Biochemist: The target is 4-vinyl reductase: MGGRSVTAVVGREIGKSLGCMTVEDFLKVLLDLKIGMPEVVEKSERKIVIQLHDCMVCDGMDDVGEMVCDLEGAIIEGALASILNRPVSVKETQCNCNGDGVCEFTATIR

The starting minibinder is: NKKKKKKKRRLKILKINIRKFKILGKRLTKFLSGKDEKILTRLLSKIKVAIEILKKEYEKVKNQ

In silico complex, binder last:
Amino acid sequence: MGGRSVTAVVGREIGKSLGCMTVEDFLKVLLDLKIGMPEVVEKSERKIVIQLHDCMVCDGMDDVGEMVCDLEGAIIEGALASILNRPVSVKETQCNCNGDGVCEFTATIR
Amino acid sequence: NKKKKKKKRRLKILKINIRKFKILGKRLTKFLSGKDEKILTRLLSKIKVAIEILKKEYEKVKNQ
């Protein structure tokens, strides 16, 4: 199992294990764990876009030049799938380490 | 050369993820201790395994 695979598996397990019942409660947990300052910037029946400001990952790491928030994305994916009781796929669509100034995650709900 | 640059990126991402898991382990402990000890114990065990796997992969990539 490669490093990205174990990060995704364990991240989803963490998200699921938080036991959040609503998206609002999950956002509070993200803040309390200091993973980042979350903002829902889009929400529809099949799509949720969450931005994390001041993300724990991106402190001083803007020189990597690619998307590196795979743990945070996996946590969001596991939590949303549990909350919504539906398959959810999360993709990192912006990253501070990629020079975007924020970490953004796009959840597609099936 | 592109192979050498790709290797350097891979090693950096692995170190970032190891650091993330260490930080998250400490924060989950602070958040869950005294509340959901069974969940905390399980998550810390999974985090420890993730860190071990990432460290082994780091050394493997470094030695390629």

Structural biologist: All structures here are modeled, so every effect on binding is a prediction, not a measurement.

Biochemist: The first variant makes the binder changes L28->V and I47->V, where L28 rests on target L33 and I47 on target I14. Does it bind more poorly than the starting design, our baseline?

Structural biologist: Yes, it is predicted to, so the baseline stays. Both valines only graze the target. Shorter side chains probably leave this hydrophobic patch underfilled, though their effects can't be separated.

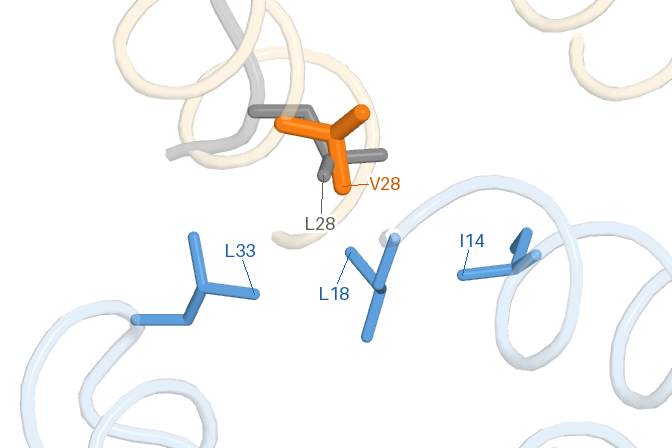
Binder change L28->V near target I14, L18 and L33, with the old side chain gray, the new one orange and target residues blue. Here and below, any dashes link polar atoms that lie close in one sampled model; some don't hold up in repeat predictions, and the text doesn't count them.

Biochemist: Binder I16 touches target M61. K20 lies against target M56, V57 and L71, hydrogen-bonds to the V68 backbone and forms a salt bridge with E72. After I16->L and K20->A, how well does it bind?

Structural biologist: Better, by prediction, and both changes enter the baseline. L16 reaches target V57 and V68 as well as M61, while A20 makes only glancing contacts. Binder L24 gains target L71. A small residue at 20 may let the first helix settle better, but neither change is tested alone.

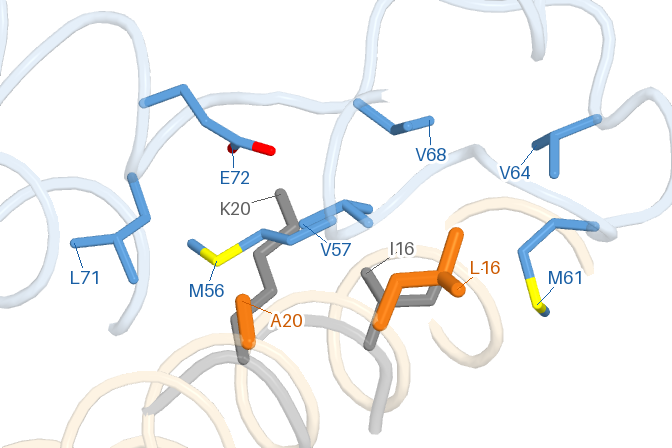
Binder changes K20->A and I16->L, with target M56, V57, M61, V68, L71 and E72.

Biochemist: On the second helix, I39 grazes target S17, R42 pairs with E13 and hydrogen-bonds to S17, and K46 touches target V10 and E13. Can I order I39->L, R42->Y and K46->L without losing binding?

Structural biologist: Yes, binding is expected to improve, and this becomes the baseline. L39 sits against target S17, Y42 and L46 lie against E13, and Y42 also hydrogen-bonds to it. Binder N17 gains a hydrogen bond to target T7. Together, better packing and new hydrogen bonds may outweigh the lost salt bridge.

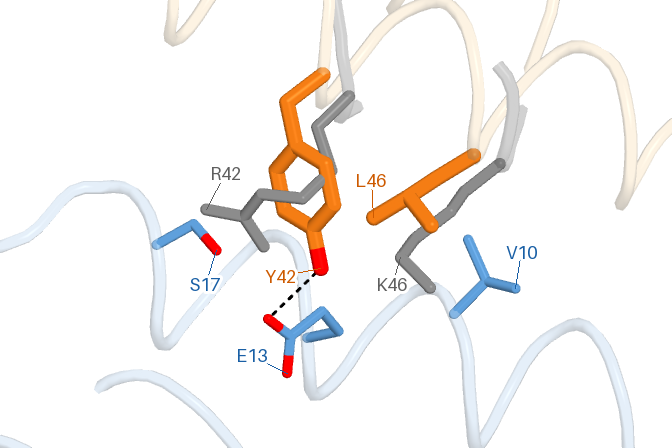
Binder changes R42->Y and K46->L, with target V10, E13 and S17.

Biochemist: Binder I13 touches target R4 and E66, L28 touches L33, and F31 covers V29, D32 and L33. How would you sort I13->M, L28->F and F31->Y together: stronger, weaker or unchanged?

Structural biologist: Unchanged in the predictions, so the baseline stands. M13 shifts to target V68, F28 adds I14 and L18, and Y31 loses V29. Binder I47 also loses target I14, so gains and losses may cancel.

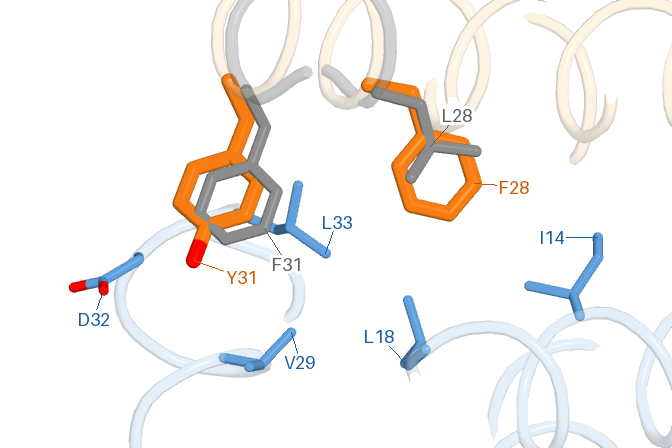
Binder changes F31->Y and L28->F, with target I14, L18, V29, D32 and L33.

Biochemist: Does F31->Y with K60->E hurt binding? F31 has those same three partners, and binder K60 has no lasting contact.

Structural biologist: No, predicted binding is essentially unchanged, and neither is kept. Y31 retains target D32 and L33 but not V29, and E60 stays out of contact. Either aromatic ring seems adequate at 31.

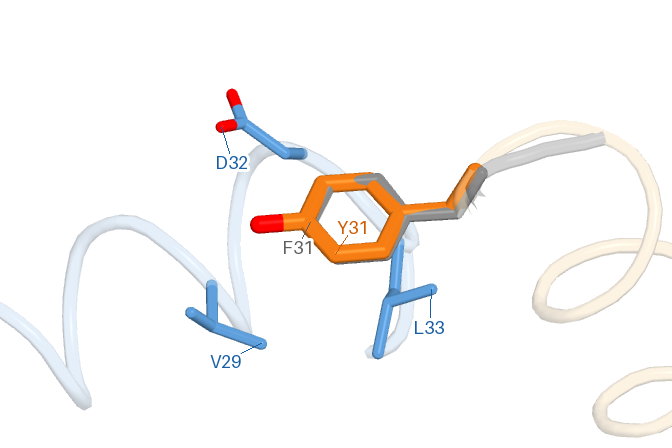
Binder change F31->Y, with target V29, D32 and L33.

Biochemist: Next, F31->Y comes with I13->M, which replaces the residue against target R4 and E66. In your opinion, does this bind more poorly than the baseline?

Structural biologist: No, computed binding is comparable, and the baseline stays. M13 again moves to target V68, and Y31 again gives up V29. Flexible methionine apparently trades one packing surface for another.

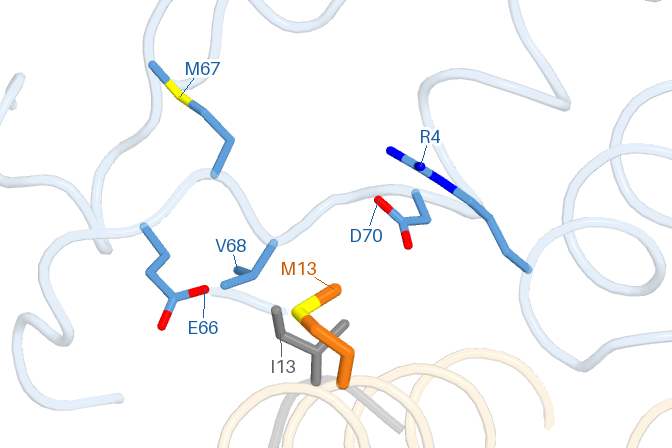
Binder change I13->M, with target R4, E66 and V68.

Biochemist: Binder R27 lies along target L33 and K34, hydrogen-bonding to both backbones, and L43 touches target I14. How is binding after R27->H and L43->A?

Structural biologist: Predicted to be about as before, so neither carries forward. H27 keeps both neighbors and the bond to L33, while A43 only brushes I14. Histidine seems to cover much of arginine's role, and bulk at 43 looks dispensable.

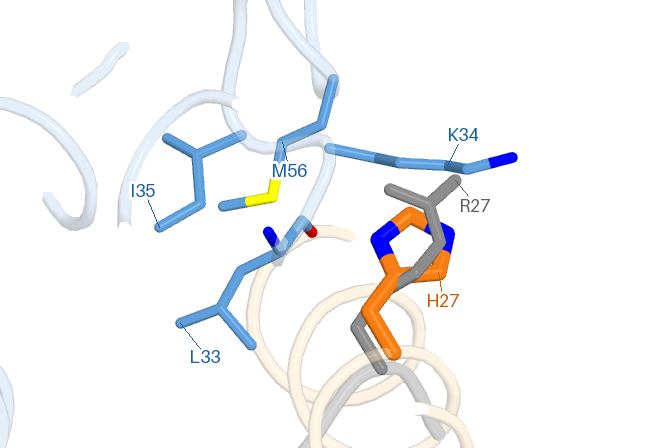
Binder change R27->H, with target L33, K34, I35 and M56.

Biochemist: Can I order L28->M with L54->K without worrying about binding? Binder L28 contacts target L33, and L54 sits on target G3 and V6.

Structural biologist: No, binding is expected to drop, so we keep the baseline. M28 adds target L18. K54 keeps V6, loses G3 and hydrogen-bonds to T7, while binder N17 loses packing against T7 and D70. A charge at 54 may disturb that neighborhood, although methionine could contribute.

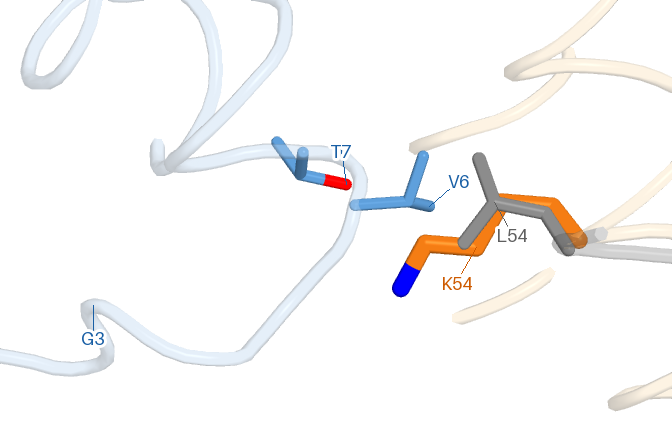
Binder change L54->K, with target G3, V6 and T7.

Biochemist: Now sort K5->R, L28->F and L43->I as stronger, weaker or unchanged. Binder K5 has no stable partner, L28 meets target L33, and L43 meets target I14.

Structural biologist: No predicted change, and the baseline holds. R5 stays free, and I43 keeps I14. F28 spreads across target I14, L18 and L33 while binder I47 again loses I14, suggesting that the ring takes over a contact with little net gain.

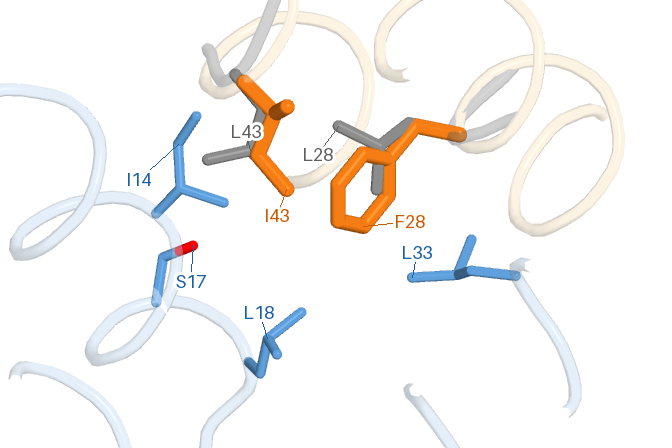
Binder changes L28->F and L43->I, with target I14, S17, L18 and L33.

Biochemist: Binder L16 now rests on target V57 and V68, and F31 on V29, D32 and L33. Do L16->I and F31->Y hurt?

Structural biologist: No, modeled binding is much the same, and neither is adopted. I16 keeps target V68 and exchanges V57 for M61, while Y31 loses V29. Restoring isoleucine at little apparent cost hints that K20->A mattered more in the earlier pair, without proving it.

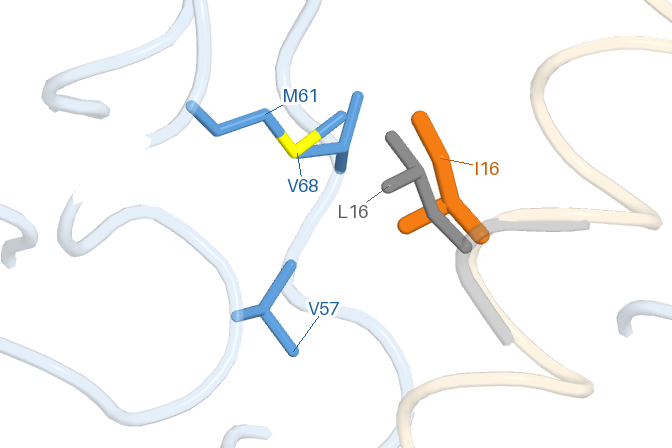
Binder change L16->I, with target V57, M61 and V68.

Biochemist: Binder R9 forms a salt bridge with target E66, and binder L14 touches target G3. Would you say that R9->K and L14->K, again with F31->Y, weaken binding?

Structural biologist: No, the prediction is comparable, leaving the baseline in place. K9 preserves the salt bridge, K14 has no steady partner, and Y31 behaves as before. Either positive side chain seems to suit E66, and the contact from position 14 looks minor.

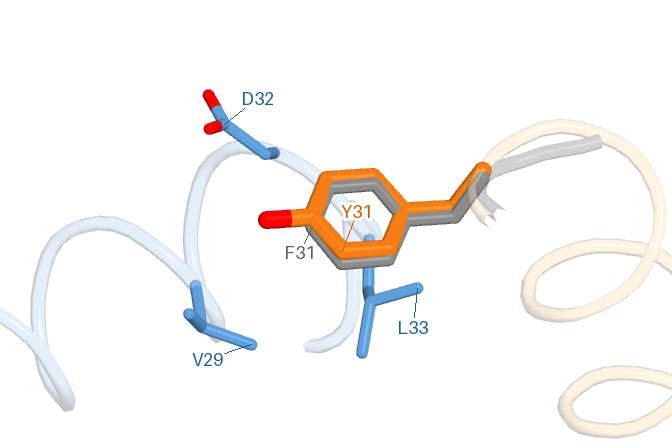
Binder change F31->Y beside target V29, D32 and L33.

Biochemist: Binder K12 touches target V64, R27 bonds to the L33 and K34 backbones, and I47 touches target I14. After K12->E, R27->A and I47->Y, how well does it bind?

Structural biologist: Far less well, the models predict, so all three are dropped. E12 only skims V64, A27 touches L33 without either hydrogen bond, and Y47 makes no consistent contact. Weakening three separate attachment points plausibly explains the large loss, but I can't apportion it.

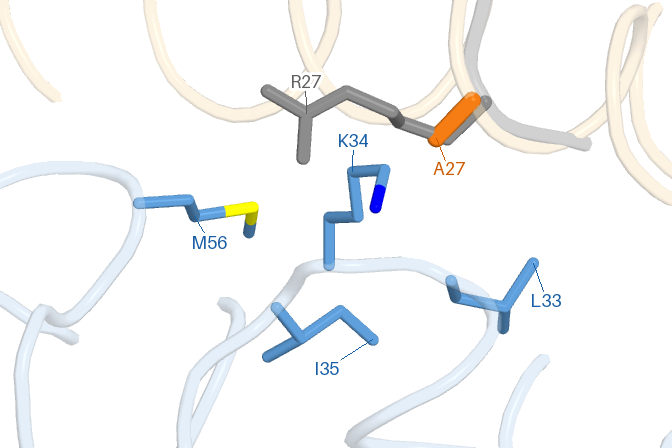
Binder change R27->A, with target L33, K34, I35 and M56.

Biochemist: Binder K15 has no regular contact, and I23 leans on target M56. Could I order K15->S with I23->M and retain binding?

Structural biologist: Yes, binding is expected to hold steady, though the baseline isn't replaced. S15 remains unengaged, and M23 still meets M56, so the same hydrophobic role is probably being filled.

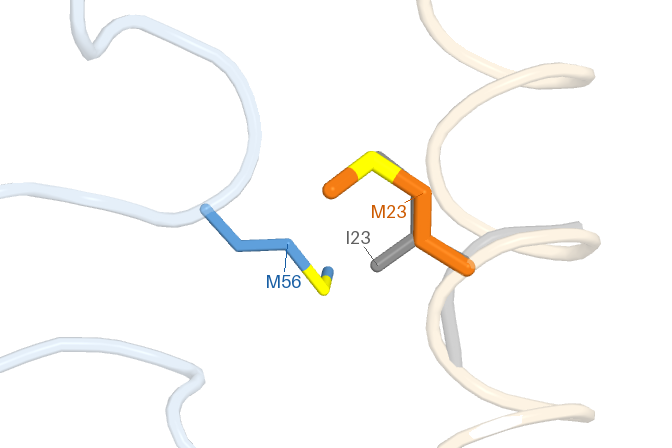
Binder change I23->M, with target M56.

Biochemist: Which bin fits just R9->K and F31->Y: stronger, weaker or unchanged? R9 pairs with target E66, and F31 covers target V29, D32 and L33.

Structural biologist: Unchanged, as computed, so the baseline remains. K9 keeps the salt bridge, and Y31 keeps D32 and L33. Conserving the charge and the ring appears sufficient.

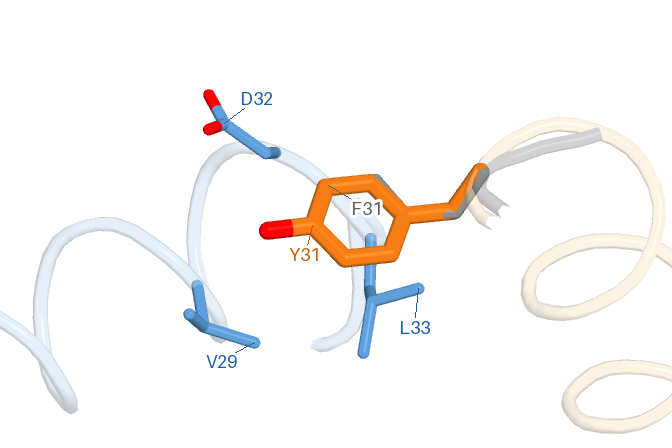
Binder change F31->Y near target V29, D32 and L33.

Biochemist: Binder A20 now sits against target L71, I23 against M56, and I47 against I14. Do A20->F, I23->L and I47->V hurt binding?

Structural biologist: Yes, predicted binding falls sharply, and none is kept. F20 touches target M56, V57, L71 and E72, L23 keeps M56, and V47 hardly reaches I14. Binder N17 loses its hydrogen bond and packing with target T7. Despite its extra contacts, the ring may wedge the helix away, with the shorter valine possibly adding to the loss.

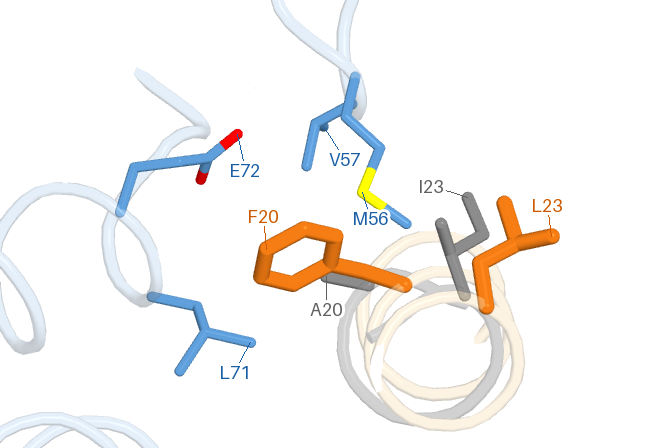
Binder changes A20->F and I23->L, with target M56, V57, L71 and E72.

Biochemist: Binder A20 and L24 share target L71, and L24 also touches target I14 and I35. Does the variant with A20->M and L24->H bind more poorly than the baseline?

Structural biologist: Yes, much more poorly in the predictions, so it is set aside. M20 contacts target V57 instead of L71. H24 keeps I35 and L71 but exchanges I14 for E72, and binder N17 loses its hydrogen bond to target D70. Crowding at 20, a polar ring among hydrophobic neighbors, or both could be responsible.

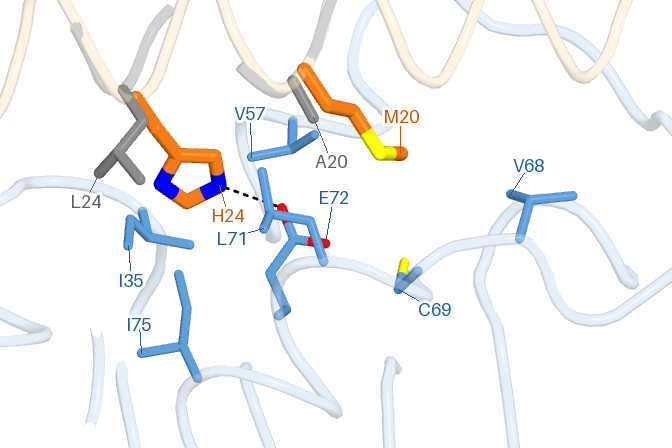
Binder changes L24->H and A20->M, with target I35, V57, L71 and E72.

Biochemist: Binder L16 contacts target V57 and V68, and L24 contacts target I14, I35 and L71. After L16->I and L24->I, how well does it bind?

Structural biologist: About as well as before, by prediction, so the baseline is retained. I16 meets target M61 and V68, while I24 keeps I35 and L71 without I14. That contact seems expendable when position 24 stays hydrophobic and 20 stays small.

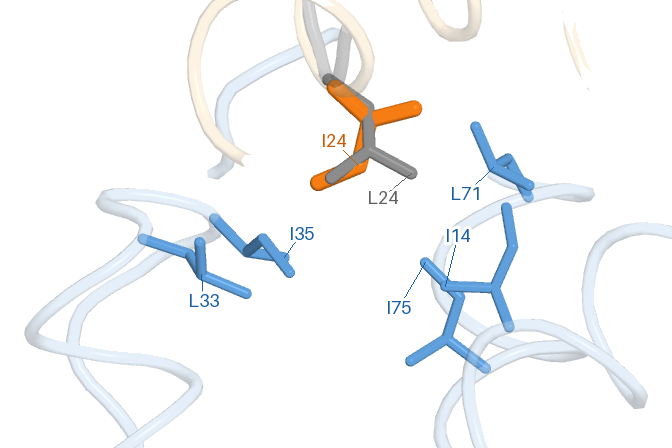
Binder change L24->I, with target I14, I35 and L71.

Biochemist: Which design comes out best overall?

Structural biologist: The one carrying I16->L, K20->A, I39->L, R42->Y and K46->L. It is predicted to bind better than the start, and its interface is modeled with confidence.

Its sequence is: NKKKKKKKRRLKILKLNIRAFKILGKRLTKFLSGKDEKLLTYLLSLIKVAIEILKKEYEKVKNQ

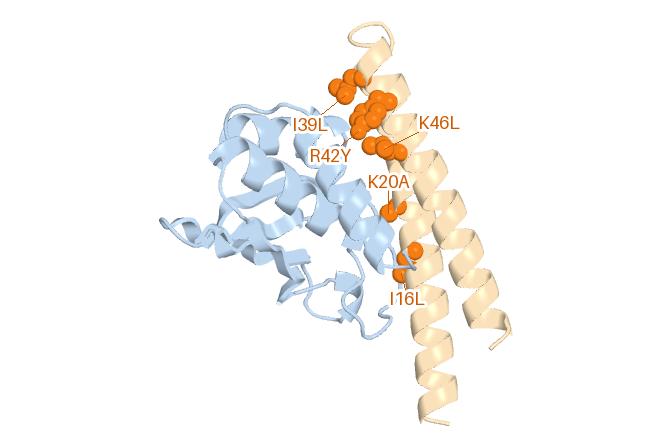
The final complex, with the target pale blue, the binder pale orange and side chains that differ from the start as orange spheres.

Biochemist: So what does this target want from a binder?

Structural biologist: The predictions favor a largely hydrophobic face across two helices. On the first, that means a small A20 against target L71, leucine or isoleucine at 16 and 24, leucine or phenylalanine at 28, and an aromatic ring at 31. On the second, they favor I47 against target I14, L54 against G3 and V6, and the combination of L39, Y42 and L46 along target E13 and S17.

Polar contacts complete the modeled interface: a positive residue at 9 for target E66, and arginine or histidine at 27 for the backbone around L33. Binder N17 hydrogen-bonds to target T7 and D70, and F21 lies on T7, V10 and L71, though neither is varied.

The predictions argue against bulk at 20, histidine at 24, lysine at 54, valine at 28, and valine or tyrosine at 47, as well as the combination that includes glutamate at 12 and alanine at 27. Each warning is an inference, because all come from variants with several changes.